Designing a helical minibinder against exosome component RRP40

This site on RRP40, a subunit of the RNA exosome, poses a problem of mixed chemistry. A helix and neighbouring strands expose aliphatic and aromatic side chains among amides and charges, so a binder has to cover the oily surface without stranding the polar groups beside it.

Target sequence: VSPRVARAPLTLCPPLPLQYVPVKGDHVIGIVTAKAGDVFRLDVGGSEPASLSYLAFEGATKRNRPNVQVGDLIYGQFVVANKDMEPEMVCIDSSGKSSGMGIIGQDGFLFKVSLGLIRKLLAPKCEIIQELSQLYPFELVLGMNGRIWVKAKTVQQTLIIVNILEACEYMTAEQRKQALAKLSGN

Starting binder sequence: QSEEERNELKVQILFMLLELAMRFPGEEDLRFIIRMYRRARGANVEELREILEELREYEEEKQ

Predicted starting complex, target first:
Amino acid sequence: VSPRVARAPLTLCPPLPLQYVPVKGDHVIGIVTAKAGDVFRLDVGGSEPASLSYLAFEGATKRNRPNVQVGDLIYGQFVVANKDMEPEMVCIDSSGKSSGMGIIGQDGFLFKVSLGLIRKLLAPKCEIIQELSQLYPFELVLGMNGRIWVKAKTVQQTLIIVNILEACEYMTAEQRKQALAKLSGN
Amino acid sequence: QSEEERNELKVQILFMLLELAMRFPGEEDLRFIIRMYRRARGANVEELREILEELREYEEEKQ
């Protein structure tokens, strides 16, 4: 039920869960759903799949194609994102370098959180990231489509990080610090 | 009200999963934890109560 919208006499359906709407320049985590010739189709959590050319990878040529399979996770950015055109992604920056984009491993844990949390985690010197880094080294990929990919040295460590990040949706900063202090005291 | 209760249950479940992950690092334990984590993500209040009870039982059995 929408708490701030005046309820018109008409019965309104609850809004569908928010789908991601591609925005040019957004970095997202996509899942490859199809290969069609020179183009990959990616599920990015939006209303339609995004396209990604095999040439949109660092060093790619017709003779040196990226090894992309259905089910792979891709970190990339949108270069076309509007209502009139199919969304288009690349895994290279304007100078042709990957800059951390591309195929990401299958050995991490993928999950989804609110965009608010993503923006908080992306902030410079994010306190949550600094606190977690004191526990374990880990790899982190943050997508503007709400997807997070995490990999620490072990599954145990990965799950600890995942649980803390997920709990940040519901905890105050004080509650988070108390939880982290308890973990460190072991 | 119902959303507030759901969030409280989610916090309890996530803290229990965190504690179980710390205490019981076996492969079977971690698979159980992953399964329960995934179950909780889409769960309503009644399902969350069931999950919480299952976690309590699991913890008791592990002693």
């Amino acid at each position: 039920v929408s708490p701030r919208v005046a309820r018109a006499p008409l019965t309104l359906c609850p809004p569908l869960p928010l789908q991601y709407v591609p925005v040019k320049g957004d970095h997202v985590i996509g899942i490859v759903t199809a290969k069609a010739g020179d183009v990959f189709r990616l599920d990015v959590g939006g209303s339609e799949p995004a396209s990604l050319s095999y040439l949109a990878f660092e060093g790619a040529t017709k003779r040196n194609r990226p090894n992309v399979q259905v089910g792979d996770l891709i970190y990339g950015q949108f270069v076309v994102a509007n209502k009139d055109m199919e969304p288009e992604m690349v895994c290279i920056d304007s100078s042709g370098k990957s800059s951390g984009m591309g195929i990401i491993g299958q050995d991490g844990f993928l999950f989804k959180v609110s965009l608010g949390l993503i923006r908080k985690l992306l902030a410079p010197k994010c306190e949550i990231i600094q606190e977690l880094s004191q526990l374990y080294p880990f790899e982190l990929v943050l997508g503007m489509n709400g997807r997070i990919w995490v990999k620490a040295k072990t599954v145990q460590q990965t799950l600890i990080i995942v649980n803390i990040l997920e709990a940040c949706e519901y905890m105050t900063a004080e509650q988070r610090k108390q939880a982290l202090a308890k973990l460190s005291g072991n | 009200q119902s959303e507030e209760e759901r969030n409280e249950l989610k916090v309890q479940i996530l803290f229990m999963l965190l504690e179980l992950a710390m205490r019981f690092p076996g492969e079977e334990d971690l698979r159980f934890i992953i399964r329960m984590y995934r179950r909780a993500r889409g769960a309503n209040v009644e399902e969350l109560r069931e999950i919480l009870e299952e976690l309590r039982e699991y913890e008791e059995e592990k002693q």

All structures and outcomes here are computed, from predicted models judged at the interface, and none is measured. The binder has 63 residues, so any residue numbered above that belongs to the target. In the starting model, binder helix 1 runs along the target from Y170 to Q156, while helix 2 faces F109, L159 and E166. Each variant is built on the current lead and compared with it, beginning with the starting design.

1. R38Y ranks lower than the starting design and is dropped. In helix 2, R38 only grazes target F109. The tyrosine rests against that ring and hydrogen-bonds to the L110 backbone, while binder M22 loses touch with N186. The local contacts look improved, so they do not explain the result.

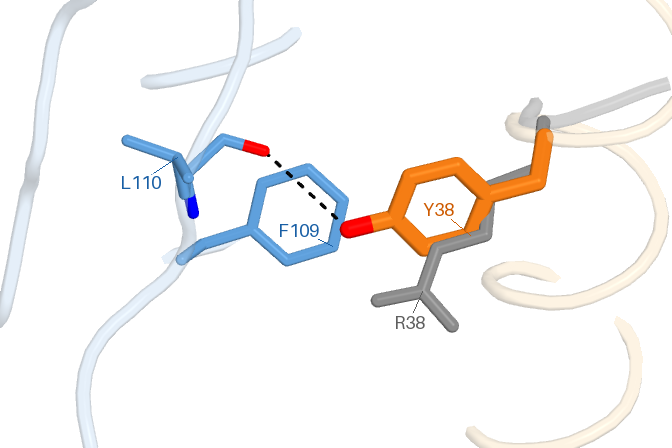
R38Y beside target F109 and L110, with the old side chain in gray, the new one in orange and target residues in blue. Only one of the repeated predictions is pictured each time, with dashes for its possible hydrogen bonds; some don't hold up in repeat predictions, and the text doesn't count them.

2. With L18Q and I33Y, the variant ranks about level with the current lead, which stays. In helix 1, L18 touches target I160, I164 and L183; glutamine keeps the isoleucines but loses L183. Position 33 in helix 2 just brushes L159 with either side chain. Both edits appear tolerated, although opposing effects could be cancelling.

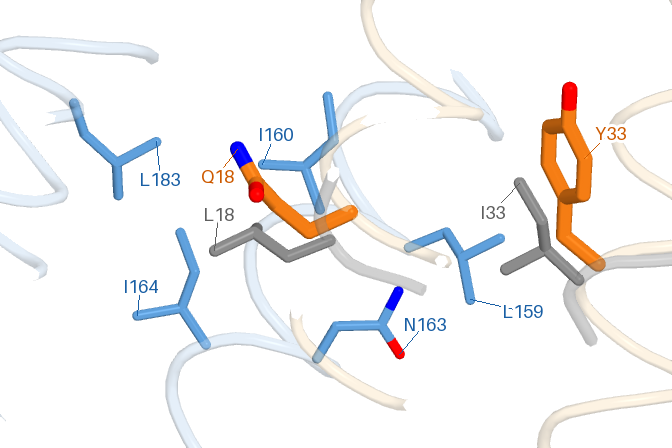
L18Q and I33Y with target L159, I160, N163, I164 and L183.

3. K10E with R41G scores far below the current lead and is discarded. Binder K10 lies against Y170 and hydrogen-bonds to it, and R41 forms a salt bridge with E166 and a hydrogen bond to the K112 backbone. The variant cannot be placed reliably on the target. Removing two positive side chains and adding an acid near E166 may be unfavorable, and glycine can also weaken a helix, but the edits cannot be separated.

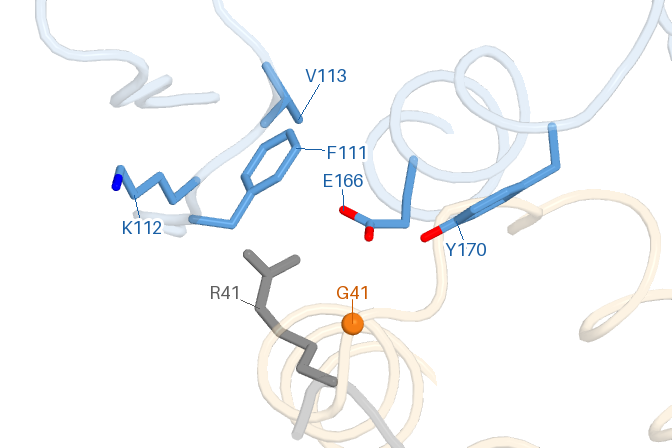
R41G, with the variant laid onto the earlier design's pose, near target F111, K112, V113, E166 and Y170.

4. E4A and I34E together rank far higher, and the variant becomes the current lead. Position 4 makes no consistent target contact before or after. In helix 2, E34 touches F109 and L159 just as the isoleucine did. The shifts lie elsewhere: binder L14 gains a backbone hydrogen bond to N163 but leaves Y170, F15 reaches Q175 and Q178, and R41 loses its salt bridge. The binder may be seated a little differently, but the contacts do not explain so large a gain, and neither edit can be credited alone.

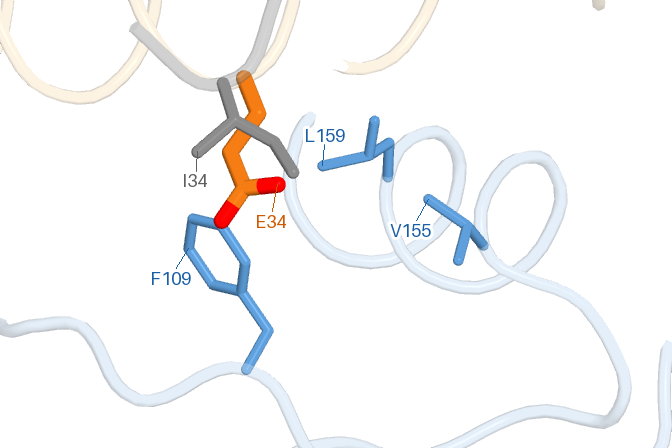
I34E with target F109, V155 and L159.

5. N7D plus L30Y ranks far lower and is not kept. Binder N7 only skims Y170, whereas L30 in helix 2 nestles against V155, Q156 and L159. No trustworthy arrangement of the complex emerges. Tyrosine may fit poorly in the leucine's place, though the new charge at position 7 could also contribute.

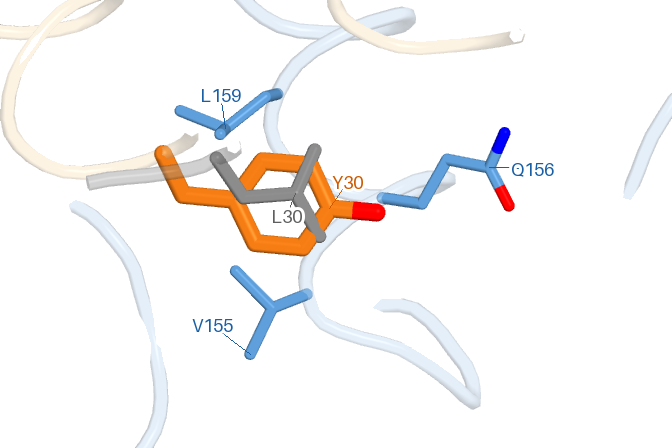
L30Y with target V155, Q156 and L159.

6. Y37V scores below the current lead and is set aside. From helix 2, the tyrosine spans target F109, V162, N163 and E166. Valine makes only glancing contact with F109 and V162, and binder L18 loses N163. The short side chain probably cannot cover the surface between the target's strand and helix.

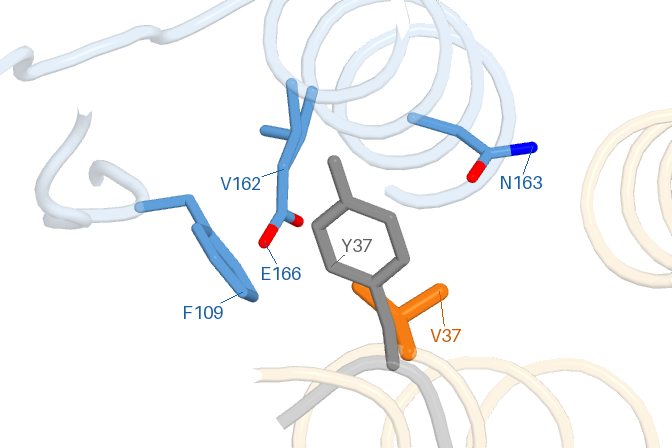
Y37V with target F109, V162, N163 and E166.

7. The pair L14I and A21V scores far below the current lead, which is unchanged. In helix 1, L14 touches E166 and A167 and has a backbone hydrogen bond to N163; isoleucine keeps only A167 and picks up M171. V21 retains the backbone hydrogen bond to Q156 and adds side-chain contact with Q156 and I160. Both new residues branch at the beta carbon, which suits helices less well and might disturb the fit, but the cost cannot be assigned to either.

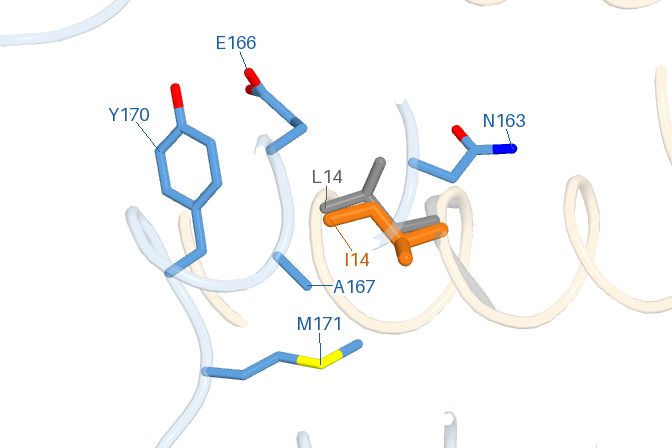
L14I with target N163, E166, A167, Y170 and M171.

8. Combining K10S with L14V ranks far lower, so neither is carried forward. The edits shorten the helix 1 side chains that cover Y170 (from K10) and E166 and A167 (from L14). The predicted placement becomes unreliable, plausibly because too little remains to meet this stretch of target helix.

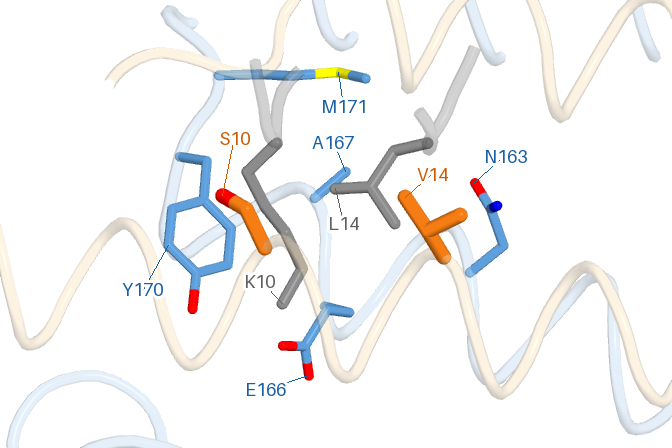
L14V and K10S, with the variant laid onto the earlier design's pose, near target N163, E166, A167, Y170 and M171.

9. K10R alone scores far below the current lead and is dropped. Arginine keeps the positive charge and still lies against Y170. Binder R41 regains its salt bridge with E166, but L14 and L18 lose N163 and F15 loses Q175. The broader guanidinium group may nudge helix 1, although these small shifts do not fully explain the size of the drop.

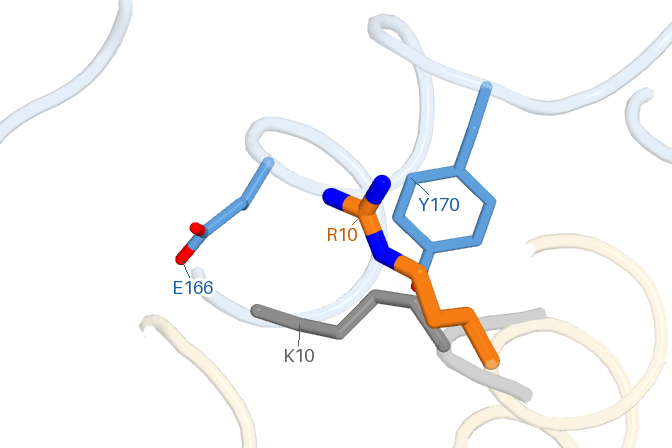
K10R with target E166 and Y170.

10. F15M ranks higher and gives the new current lead. In helix 1, phenylalanine touches M171, Q175, Q178, A179 and K182, while methionine keeps just the nonpolar M171 and A179. Binder L14 returns to Y170, E19 meets K182 and M22 meets I160, as L14 and L18 lose N163 and L18 loses A179. A slim, flexible side chain may let the whole helix settle better, even though it touches less itself.

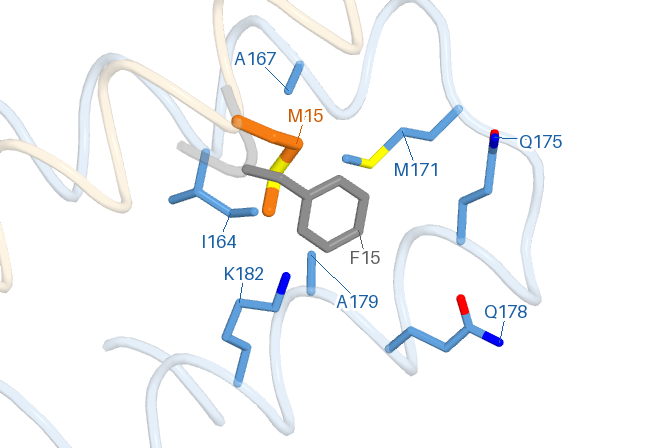
F15M with target I164, A167, M171, Q175, Q178, A179 and K182.

11. With L30T, the design ranks far lower, and leucine stays. Of the leucine's partners V155, Q156 and L159, threonine reaches only V155. Binder P25 also loses Q156 and M22 loses I160, and new contacts from M22 to K182 and R41 to F111 do not make up for it. A short, polar residue seems to leave this end of the interface poorly filled.

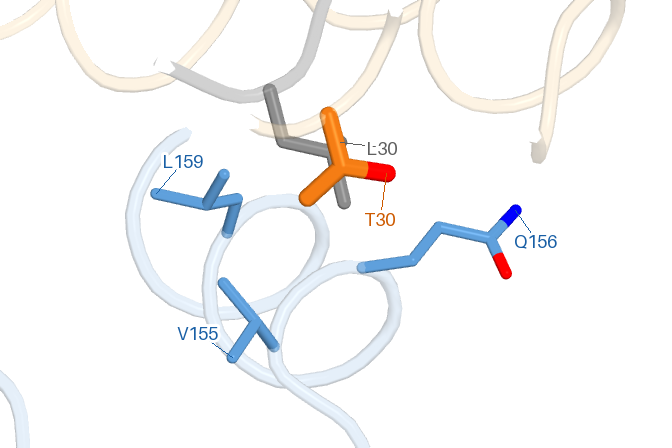
L30T with target V155, Q156 and L159.

12. M15E with L30R scores far below the current lead and is discarded. The edits put charges where M15 meets M171 and A179 and where L30 meets V155, Q156 and L159. The model finds no dependable way to dock the variant. Burying a charge in either largely nonpolar patch would be costly, so one edit or both may be responsible.

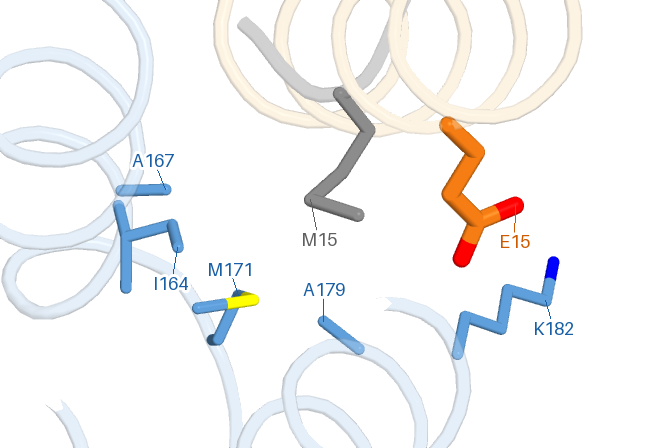
M15E with target I164, A167, M171, A179 and K182.

13. L30W with R38Y ranks far lower and is not carried forward. In the current lead, L30 holds its place by V155, Q156 and L159, and R38 rests on F109; the variant's position is too uncertain to read contacts from. R38Y has already ranked lower on its own, so tryptophan's share is unclear. Still, every replacement of L30 so far belongs to a much lower-ranked variant, suggesting a need for leucine's size and nonpolar shape.

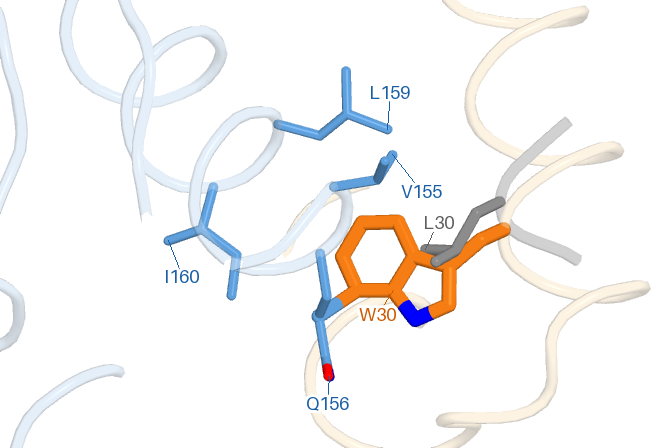
L30W with target V155, Q156, L159 and I160.

14. L14F scores above the current lead and replaces it. Phenylalanine touches the same E166, A167 and Y170 as leucine. Around it, binder K10 recovers its hydrogen bond to Y170, M15 reaches A167 and L17 meets N163. The ring probably covers the surface over the small A167 more fully, and unlike the isoleucine and valine tried here, it has no beta branch.

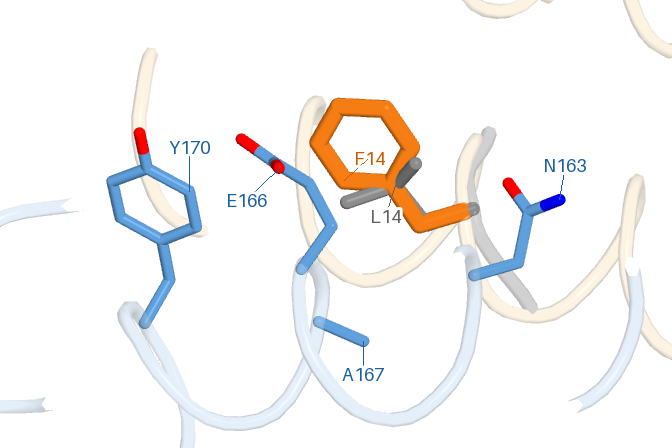
L14F with target N163, E166, A167 and Y170.

15. M22Q with R41K ranks higher and becomes the current lead. At the end of helix 1, Q22 keeps the backbone hydrogen bond to Q156 and the contact with I160, but gives up L183 and N186. In helix 2, K41 preserves the E166 salt bridge and the hydrogen bond to the K112 backbone, with less contact against K112 otherwise. Glutamine may suit a partly exposed edge, but no new contact explains the gain, and neither edit is tested alone.

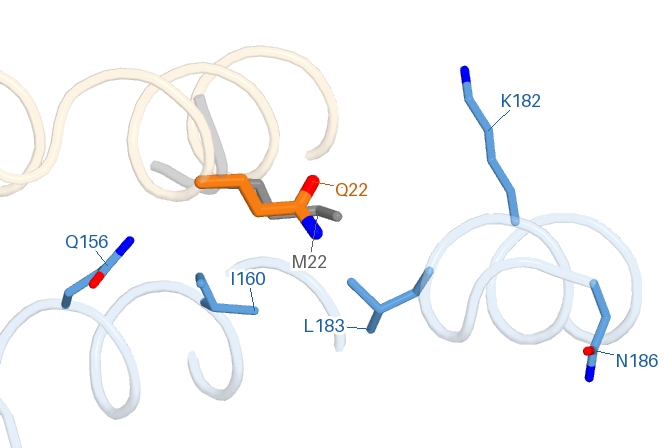
M22Q with target Q156, I160, K182, L183 and N186.

The best design overall carries E4A, L14F, F15M, M22Q, I34E and R41K. It ranks far higher than the starting design, and its interface is predicted with confidence.

Final binder sequence: QSEAERNELKVQIFMMLLELAQRFPGEEDLRFIERMYRRAKGANVEELREILEELREYEEEKQ

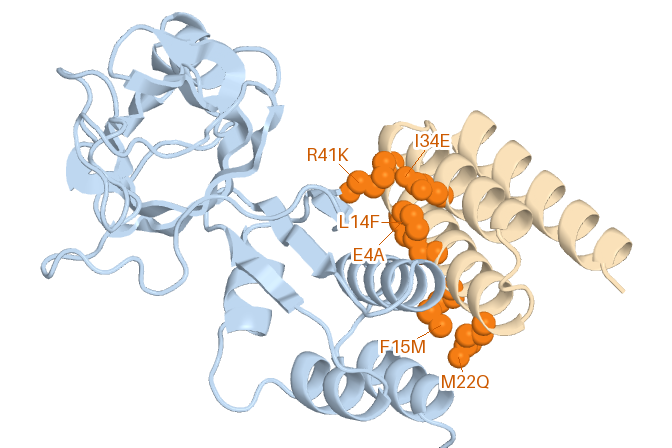
The whole final complex, with the target in pale blue, the binder in pale orange and side chains that differ from the start as orange spheres.

For this target, the predictions favor nonpolar cover along the helix from V155 to M171. On binder helix 1, that means phenylalanine at 14 over A167 and Y170, and flexible methionine at 15 against M171 and A179. L18 covers I160, I164 and L183, though a variant with glutamine there holds level. On helix 2, they favor leucine at 30 against V155 and L159, and a large side chain such as tyrosine at 37 across F109 and V162.

Polar contacts frame this core in the final model: K10 with Y170, E19 with K182, the backbone at 21 and 22 with Q156, and K41 with E166 and the K112 backbone. A4, Q22, E34 and K41 are supported only in the pairs in which they arrive.

The predictions argue against threonine at 30, valine at 37, arginine at 10 and tyrosine at 38. On the weaker evidence of paired edits, they also disfavor beta-branched residues at 14, charges at 15 or 30, aromatic rings at 30, and removing the positive charges at 10 and 41.